Interviewer: The target is a DUF3297 family protein from Erythrobacter. Its site spans a short helix, several strands and nearby loops.

The target sequence is: MTEENTPKPSGNDVPPAHLSVNPRNPAFDAEVLQRGVGIRFKDRVRTDIEEYSITEGWVRVQAGKTVDRKGQPLTIKLTGPVEAWYEDLGDNPPVAKRD

The starting nanobody is: EVQLVESGGGLVQPGGSLRLSCAASGRSFSRDTMGWFRQAPGKGRELVASINPSGSDTYYPDSVEGRFTISRDNAKRMVYLQMNSLRAEDTAVYYCAARSYEGGSARYNYWGQGTQVTVSS

Structure prediction before any mutation:
């Protein structure tokens, strides 16, 4: 089967398990980011997340205004449980989380 | 709230140039990451340029690298997209968008209504 026929999760309208706002990151997805993704990390909703992995259980947050040698923002990786949902679905959206 | 208004679209021949402008309102502009996206009929939106708050970090996908240049003027609350060497495949509605920490953490929170760019011989 071609990539066009690769199965994707179905049955729930939830964000992908890995997402980044950094367009240099392979997990960047413009259509997902257009919808908006709410993120809960360690049971608190966060608004400072630049990347997350639900499967691996971490987030990256921007570390102030500091950039690395390549001009990209430095981030801090924090480990813990991650949940995510689409912000365009109103109250009680389906939540992506680790089993 | 933030409002974004694009201008500068139009009809241009292949090889031509256009400069798009985006006027922004809102208290957080100087702390927002700004982007230009485009959407051709029947396709999803794609990022064509982004710029961090200070203007020190810009990104372009390969399809426009070397032809498009994003810039910002924080004092005037303006974002620009200089588009050179335009091709027919650049035909699309172009949107200015802002990623603000005041909104959801993994989204572009604010979008303009778009400006049409048509590249046709």

Designer: Every structure and binding outcome here is computed rather than measured. Numbering runs sequentially along each chain, without an antibody scheme.

Interviewer: Take S50L/G104K/A106Y. Binder Ser50 grazes target Pro23, Gly104 has no steady partner, and Ala106 skims a hydrophobic target patch including Leu19, Val21 and Ile39. Does this disrupt association?

Designer: Yes, predicted association suffers, and no reliable pose emerges. All three side chains grow, so crowding is possible, but none can be singled out.

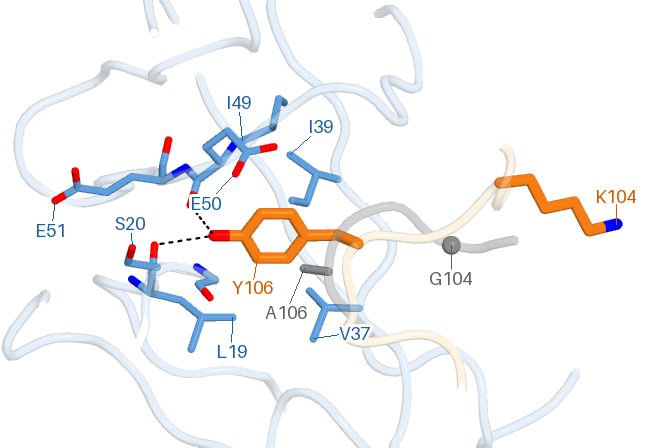
A106Y and G104K near target Leu19, Val21 and Ile49, with old side chains gray, new ones orange and target residues blue. Dashes in these pictures mark polar contacts in a single prediction; the text counts only contacts that most of the models share.

Interviewer: In CDR3, Ser105 hydrogen-bonds to target Arg46's backbone and rests against Thr47 and Ile49. Which way does S105W shift affinity?

Designer: Downward; affinity likely drops. The binder has no convincing placement, perhaps because tryptophan is too bulky here.

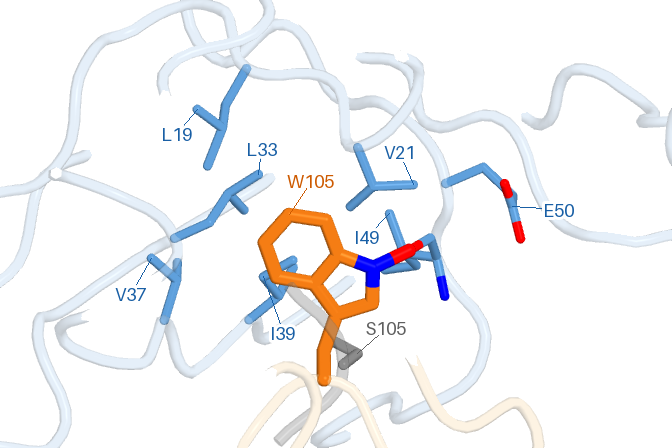
S105W near target Val37, Ile39 and Ile49.

Interviewer: Binder Thr58 and Tyr108 make backbone hydrogen bonds to target Arg24 and Leu33 respectively, while Tyr59 lies against target Pro23 and Arg24. Does T58S/Y59I/Y108R cost us anything?

Designer: Yes, modelled binding weakens and the pose becomes uncertain. Losing either aromatic ring could be responsible.

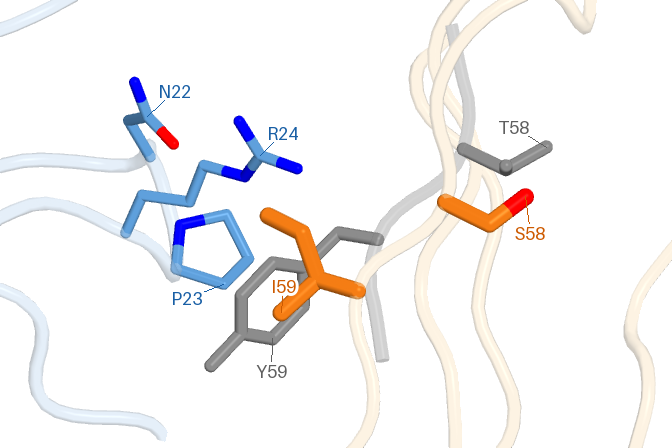
Y59I and T58S beside target Asn22, Pro23 and Arg24.

Interviewer: Binder Ala106 only brushes that hydrophobic patch. Does A106M disrupt association?

Designer: No, predicted association is greatly promoted, making this the current lead. Methionine reaches target Leu19, Ser20, Val21, Ile39, Ile49 and Tyr52, and its backbone pairs with Val37's. Its flexible, nonpolar chain probably fills space alanine leaves empty. Binder Ser105 also gains a hydrogen bond to target Glu87.

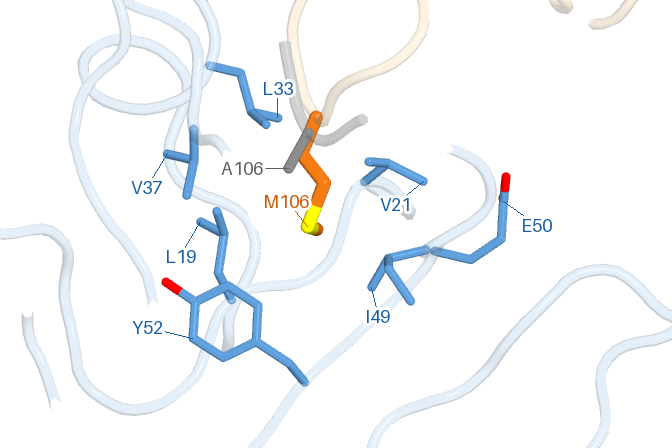
A106M among target Leu19, Val21, Ile49 and Tyr52.

Interviewer: Y59S removes the CDR2 ring lying on target Pro23 and Arg24. Which direction does affinity take?

Designer: Steeply downward, by prediction, with no dependable pose. Serine presumably cannot replace the ring's broad contact surface.

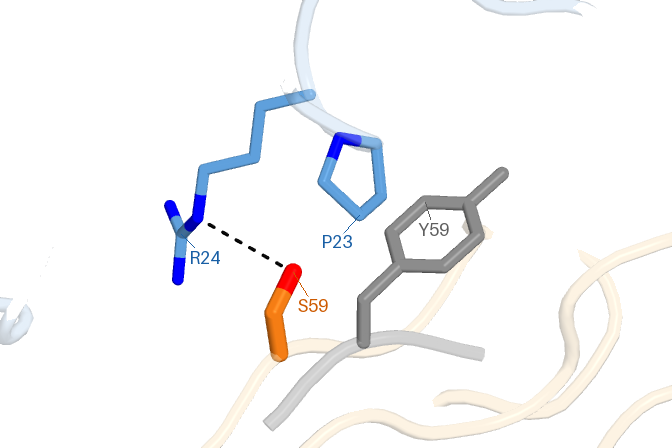
Y59S beside target Pro23 and Arg24.

Interviewer: Binder Tyr108 pairs backbones with target Leu33. Is there a cost to Y108W?

Designer: Yes, computed binding falls. Tryptophan keeps that bond, adds one to target Val21's backbone and touches Pro23, Phe28 and Leu33. Target Phe28 also trades binder Leu47 for Phe37, so the larger ring may disturb the neighboring fit.

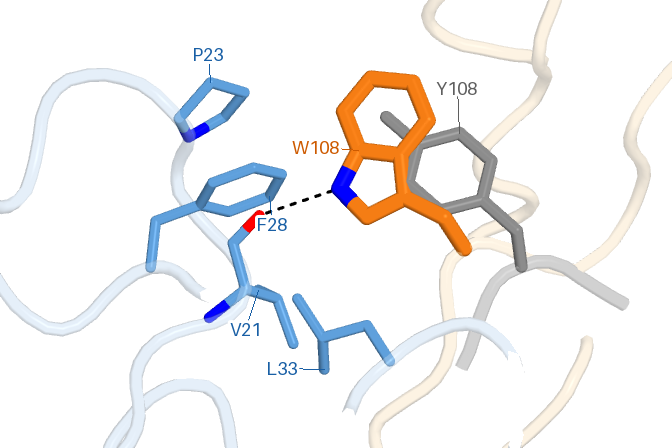
Y108W near target Val21, Pro23, Phe28 and Leu33.

Interviewer: Binder Ser105 now bonds to target Glu87. Does S105I disrupt association?

Designer: Yes, it is predicted to. Isoleucine presses against target Gly36 and Glu87 without the hydrogen bond, and its branched, greasy bulk may suit this spot poorly.

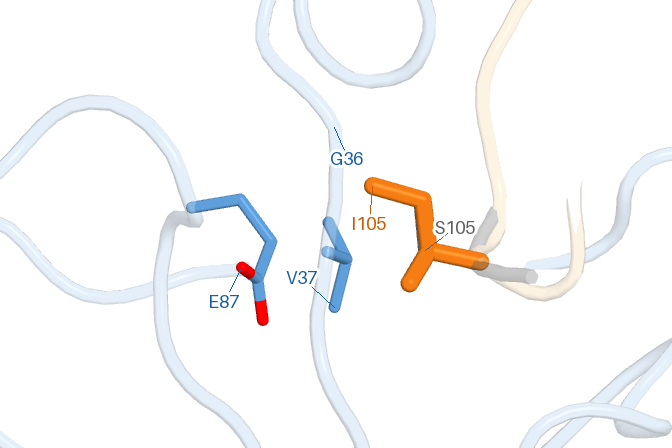
S105I beside target Gly36, Val37 and Glu87.

Interviewer: In CDR3, Tyr101 leans on target Gln62. Predict how Y101R shifts affinity.

Designer: Upward; affinity likely rises, and the change joins A106M in the current lead. Arginine only grazes target Thr47, Gln62 and Gly64, so the contacts don't explain the gain.

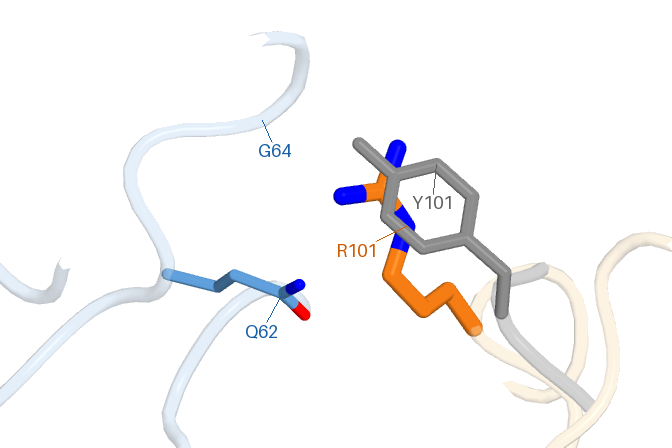
Y101R near target Gln62 and Gly64.

Interviewer: D57S/R101S/R107H replaces that arginine, along with binder Asp57, salt-bridged to target Arg24, and binder Arg107, resting on target Gly36. Does it cost binding?

Designer: Yes, the predicted loss is large. Both serines make only faint contact, though histidine touches target Gln34 and Gly36 and bonds to Gln34's backbone. The missing salt bridge is one plausible cause.

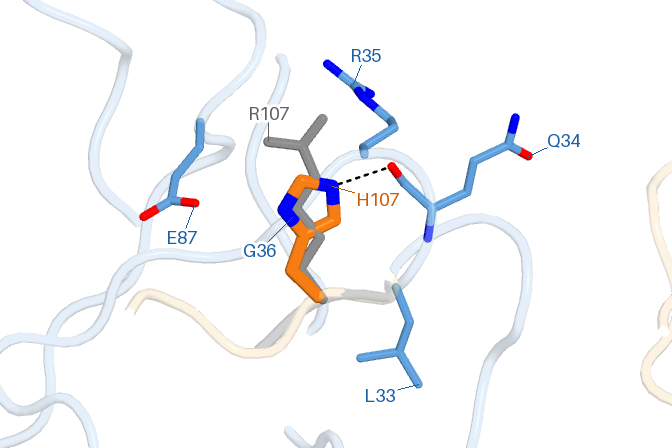
R107H near target Gln34, Arg35 and Gly36.

Interviewer: Binder Ser50 and Arg101 touch the target lightly, and Tyr108 has its backbone bond. Does S50R/R101Y/Y108V disrupt association?

Designer: Yes, severely in the prediction, leaving no trustworthy pose. It undoes the helpful Y101R and removes the ring at 108, and both may contribute.

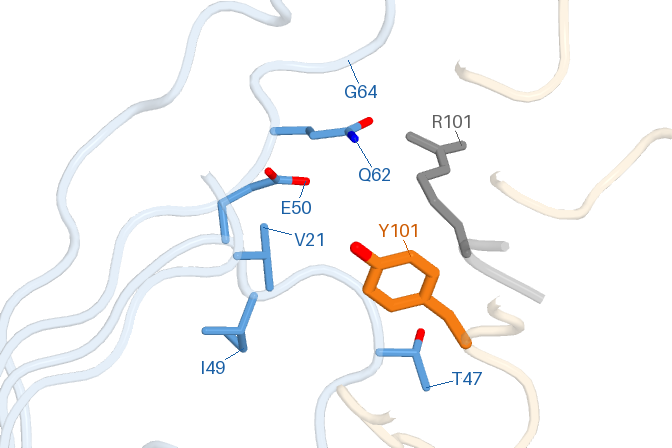
R101Y near target Thr47, Glu50 and Gln62.

Interviewer: Binder Arg99 touches target Val21 and forms a salt bridge with Glu50; binder Ser105 and Arg107 meet target Glu87 and Gly36. Where does R99Y/S105P/R107Y send affinity?

Designer: Far downward, as modelled. Tyr99 makes scant contact, Pro105 meets target Val37 and Glu87, and Tyr107 lies along target Gln34 to Gly36. Binder Arg101 takes over the salt bridge, but perhaps cannot fully replace Arg99.

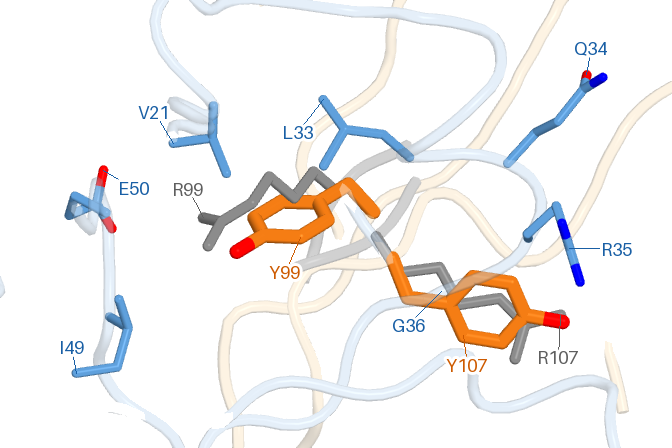
R107Y and R99Y near target Val21, Gln34, Gly36 and Glu50.

Interviewer: Consider T58R/R101K/S105P. The old residues respectively bond to target Arg24, brush Gln62 and bond to Glu87. Do we lose anything?

Designer: No, it gains predicted binding and becomes the current lead. Arg58 and Lys101 make little contact, Pro105 sits against target Glu87, and binder Gly104 gains a backbone bond with target Thr47. Proline may favorably stiffen the loop, though this variant doesn't isolate it.

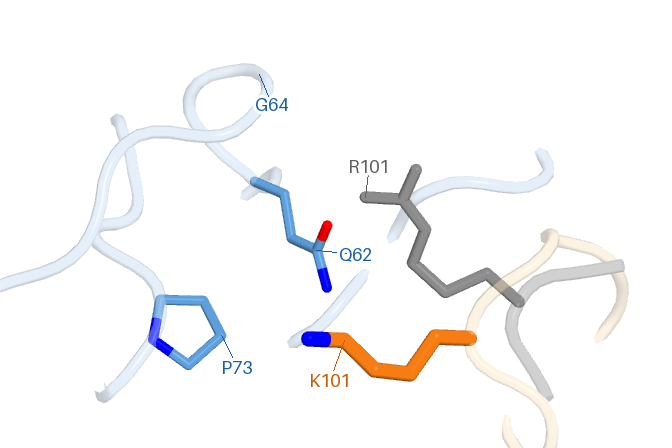
R101K near target Gln62, Gly64 and Pro73.

Interviewer: Ser28, in CDR1, has no lasting target contact. Does S28T disrupt association?

Designer: No, predicted association is essentially unaffected. Threonine finds no partner either, and isn't carried forward.

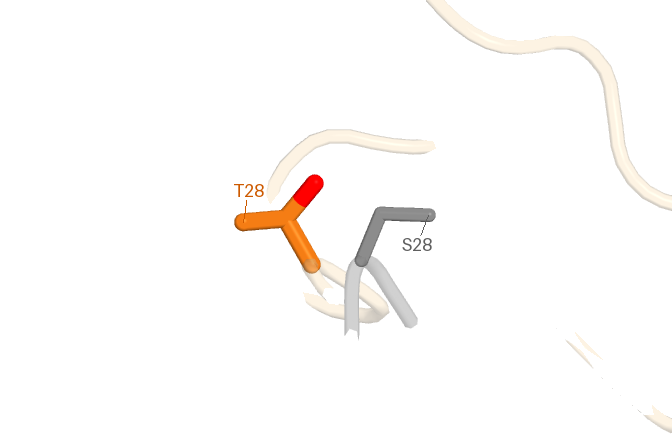
S28T, with no target residue close enough to draw.

Interviewer: Y108E puts an acid at the position pairing with target Leu33. Which way does affinity move?

Designer: Downward; a large drop is expected. Glutamate keeps the backbone bond and touches Leu33, but binder Phe37, Leu47 and Tyr59 lose their respective contacts with target Ala30, Phe28 and Pro23. Tyrosine may therefore support the surrounding interface.

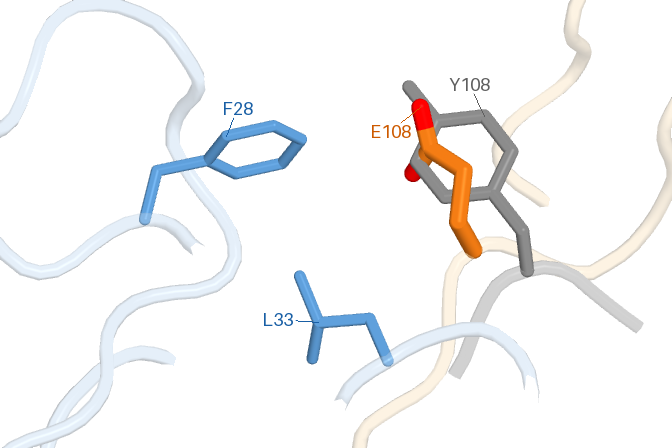
Y108E beside target Phe28 and Leu33.

Interviewer: Binder Gly104 pairs backbones with target Thr47. Does G104S carry a cost?

Designer: Yes, modelled binding declines. Serine loses that bond and merely skims target Val37 and Glu87, while binder Pro105 moves from Glu87 to Thr47. Binder Lys101 gains a salt bridge to target Glu50, but the loop shape glycine permits probably matters more.

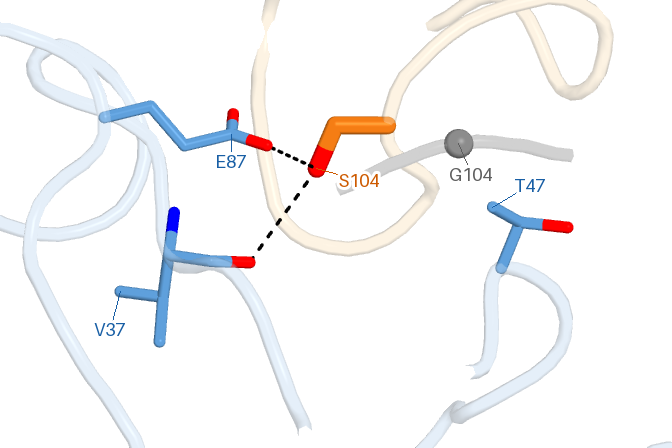
G104S near target Val37, Thr47 and Glu87.

Interviewer: In CDR2, Ser50 hardly reaches target Pro23. Does S50R alone disrupt association?

Designer: No, computed association is about the same, so the current lead stays. Arginine contacts target Pro23 and hydrogen-bonds to Gln72, but repulsion from nearby target Arg24 may cancel those gains.

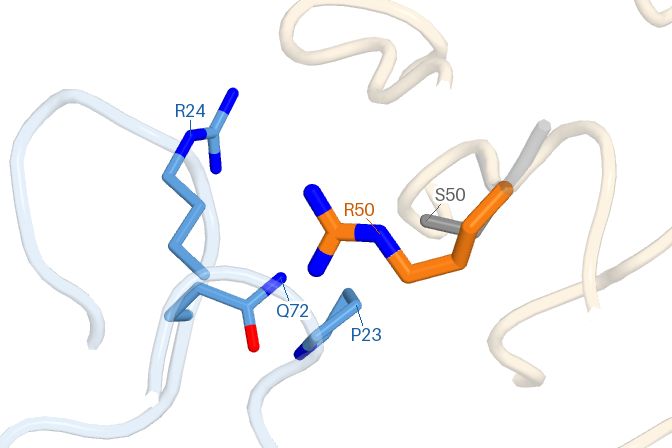
S50R near target Pro23, Arg24 and Gln72.

Interviewer: Binder Thr33 and Ser54 lack steady contacts, while Pro105 rests on target Glu87. Predict the direction for T33I/S54D/P105S.

Designer: Downward; affinity likely drops. Ile33 and Asp54 find no partners. Binder Ser105 hydrogen-bonds to target Glu87 and Arg107 forms a salt bridge with it, yet Gly104 loses its backbone bond. That fits proline shaping the loop, without proving it.

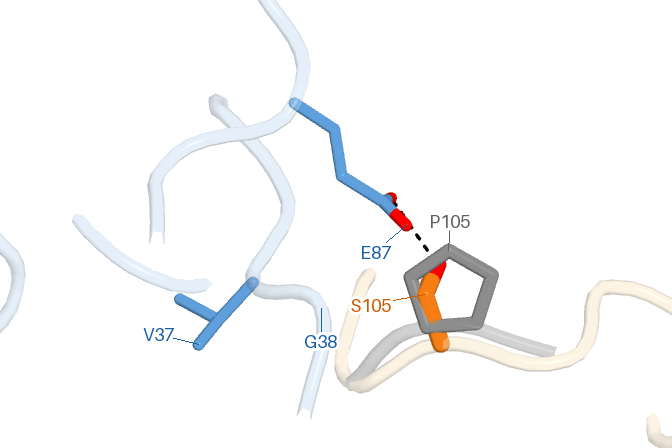
P105S near target Val37, Gly38 and Glu87.

Interviewer: Which design comes out best overall?

Designer: The one carrying T58R/Y101K/S105P/A106M, with a confidently modelled interface and far better predicted binding than the start.

Its sequence is: EVQLVESGGGLVQPGGSLRLSCAASGRSFSRDTMGWFRQAPGKGRELVASINPSGSDRYYPDSVEGRFTISRDNAKRMVYLQMNSLRAEDTAVYYCAARSKEGGPMRYNYWGQGTQVTVSS

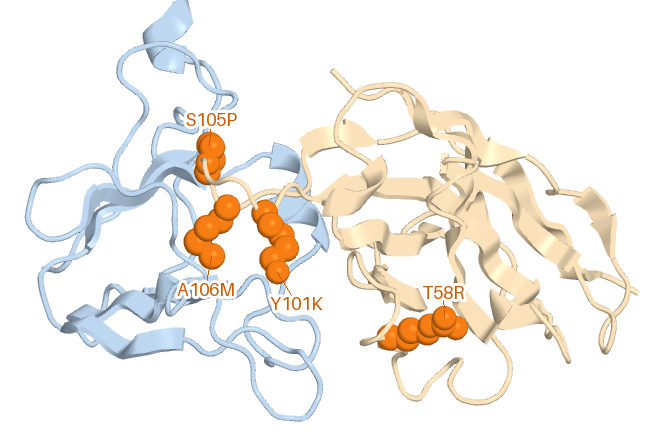
The final complex, with the target pale blue, the binder pale orange and side chains that differ from the start as orange spheres.

Interviewer: So what does this target want from a binder?

Designer: The predictions favor a flexible hydrophobic side chain at binder position 106, with methionine filling the patch around target Leu19, Val21 and Ile39. They favor tyrosines at 59 and 108, glycine at 104, probably proline at 105, and a positive residue at 101. Binder Asp57 and Arg99 complement the charges of target Arg24 and Glu50, while framework Phe37, Arg45, Leu47 and Trp111 cover the target's helix and adjoining loop.

They argue against bulky side chains at 105, shrinking Tyr59 and replacing Tyr108, and less directly against removing Asp57 or Arg99. Extra contacts alone don't ensure better predicted binding, especially when they displace existing ones or bring like charges together.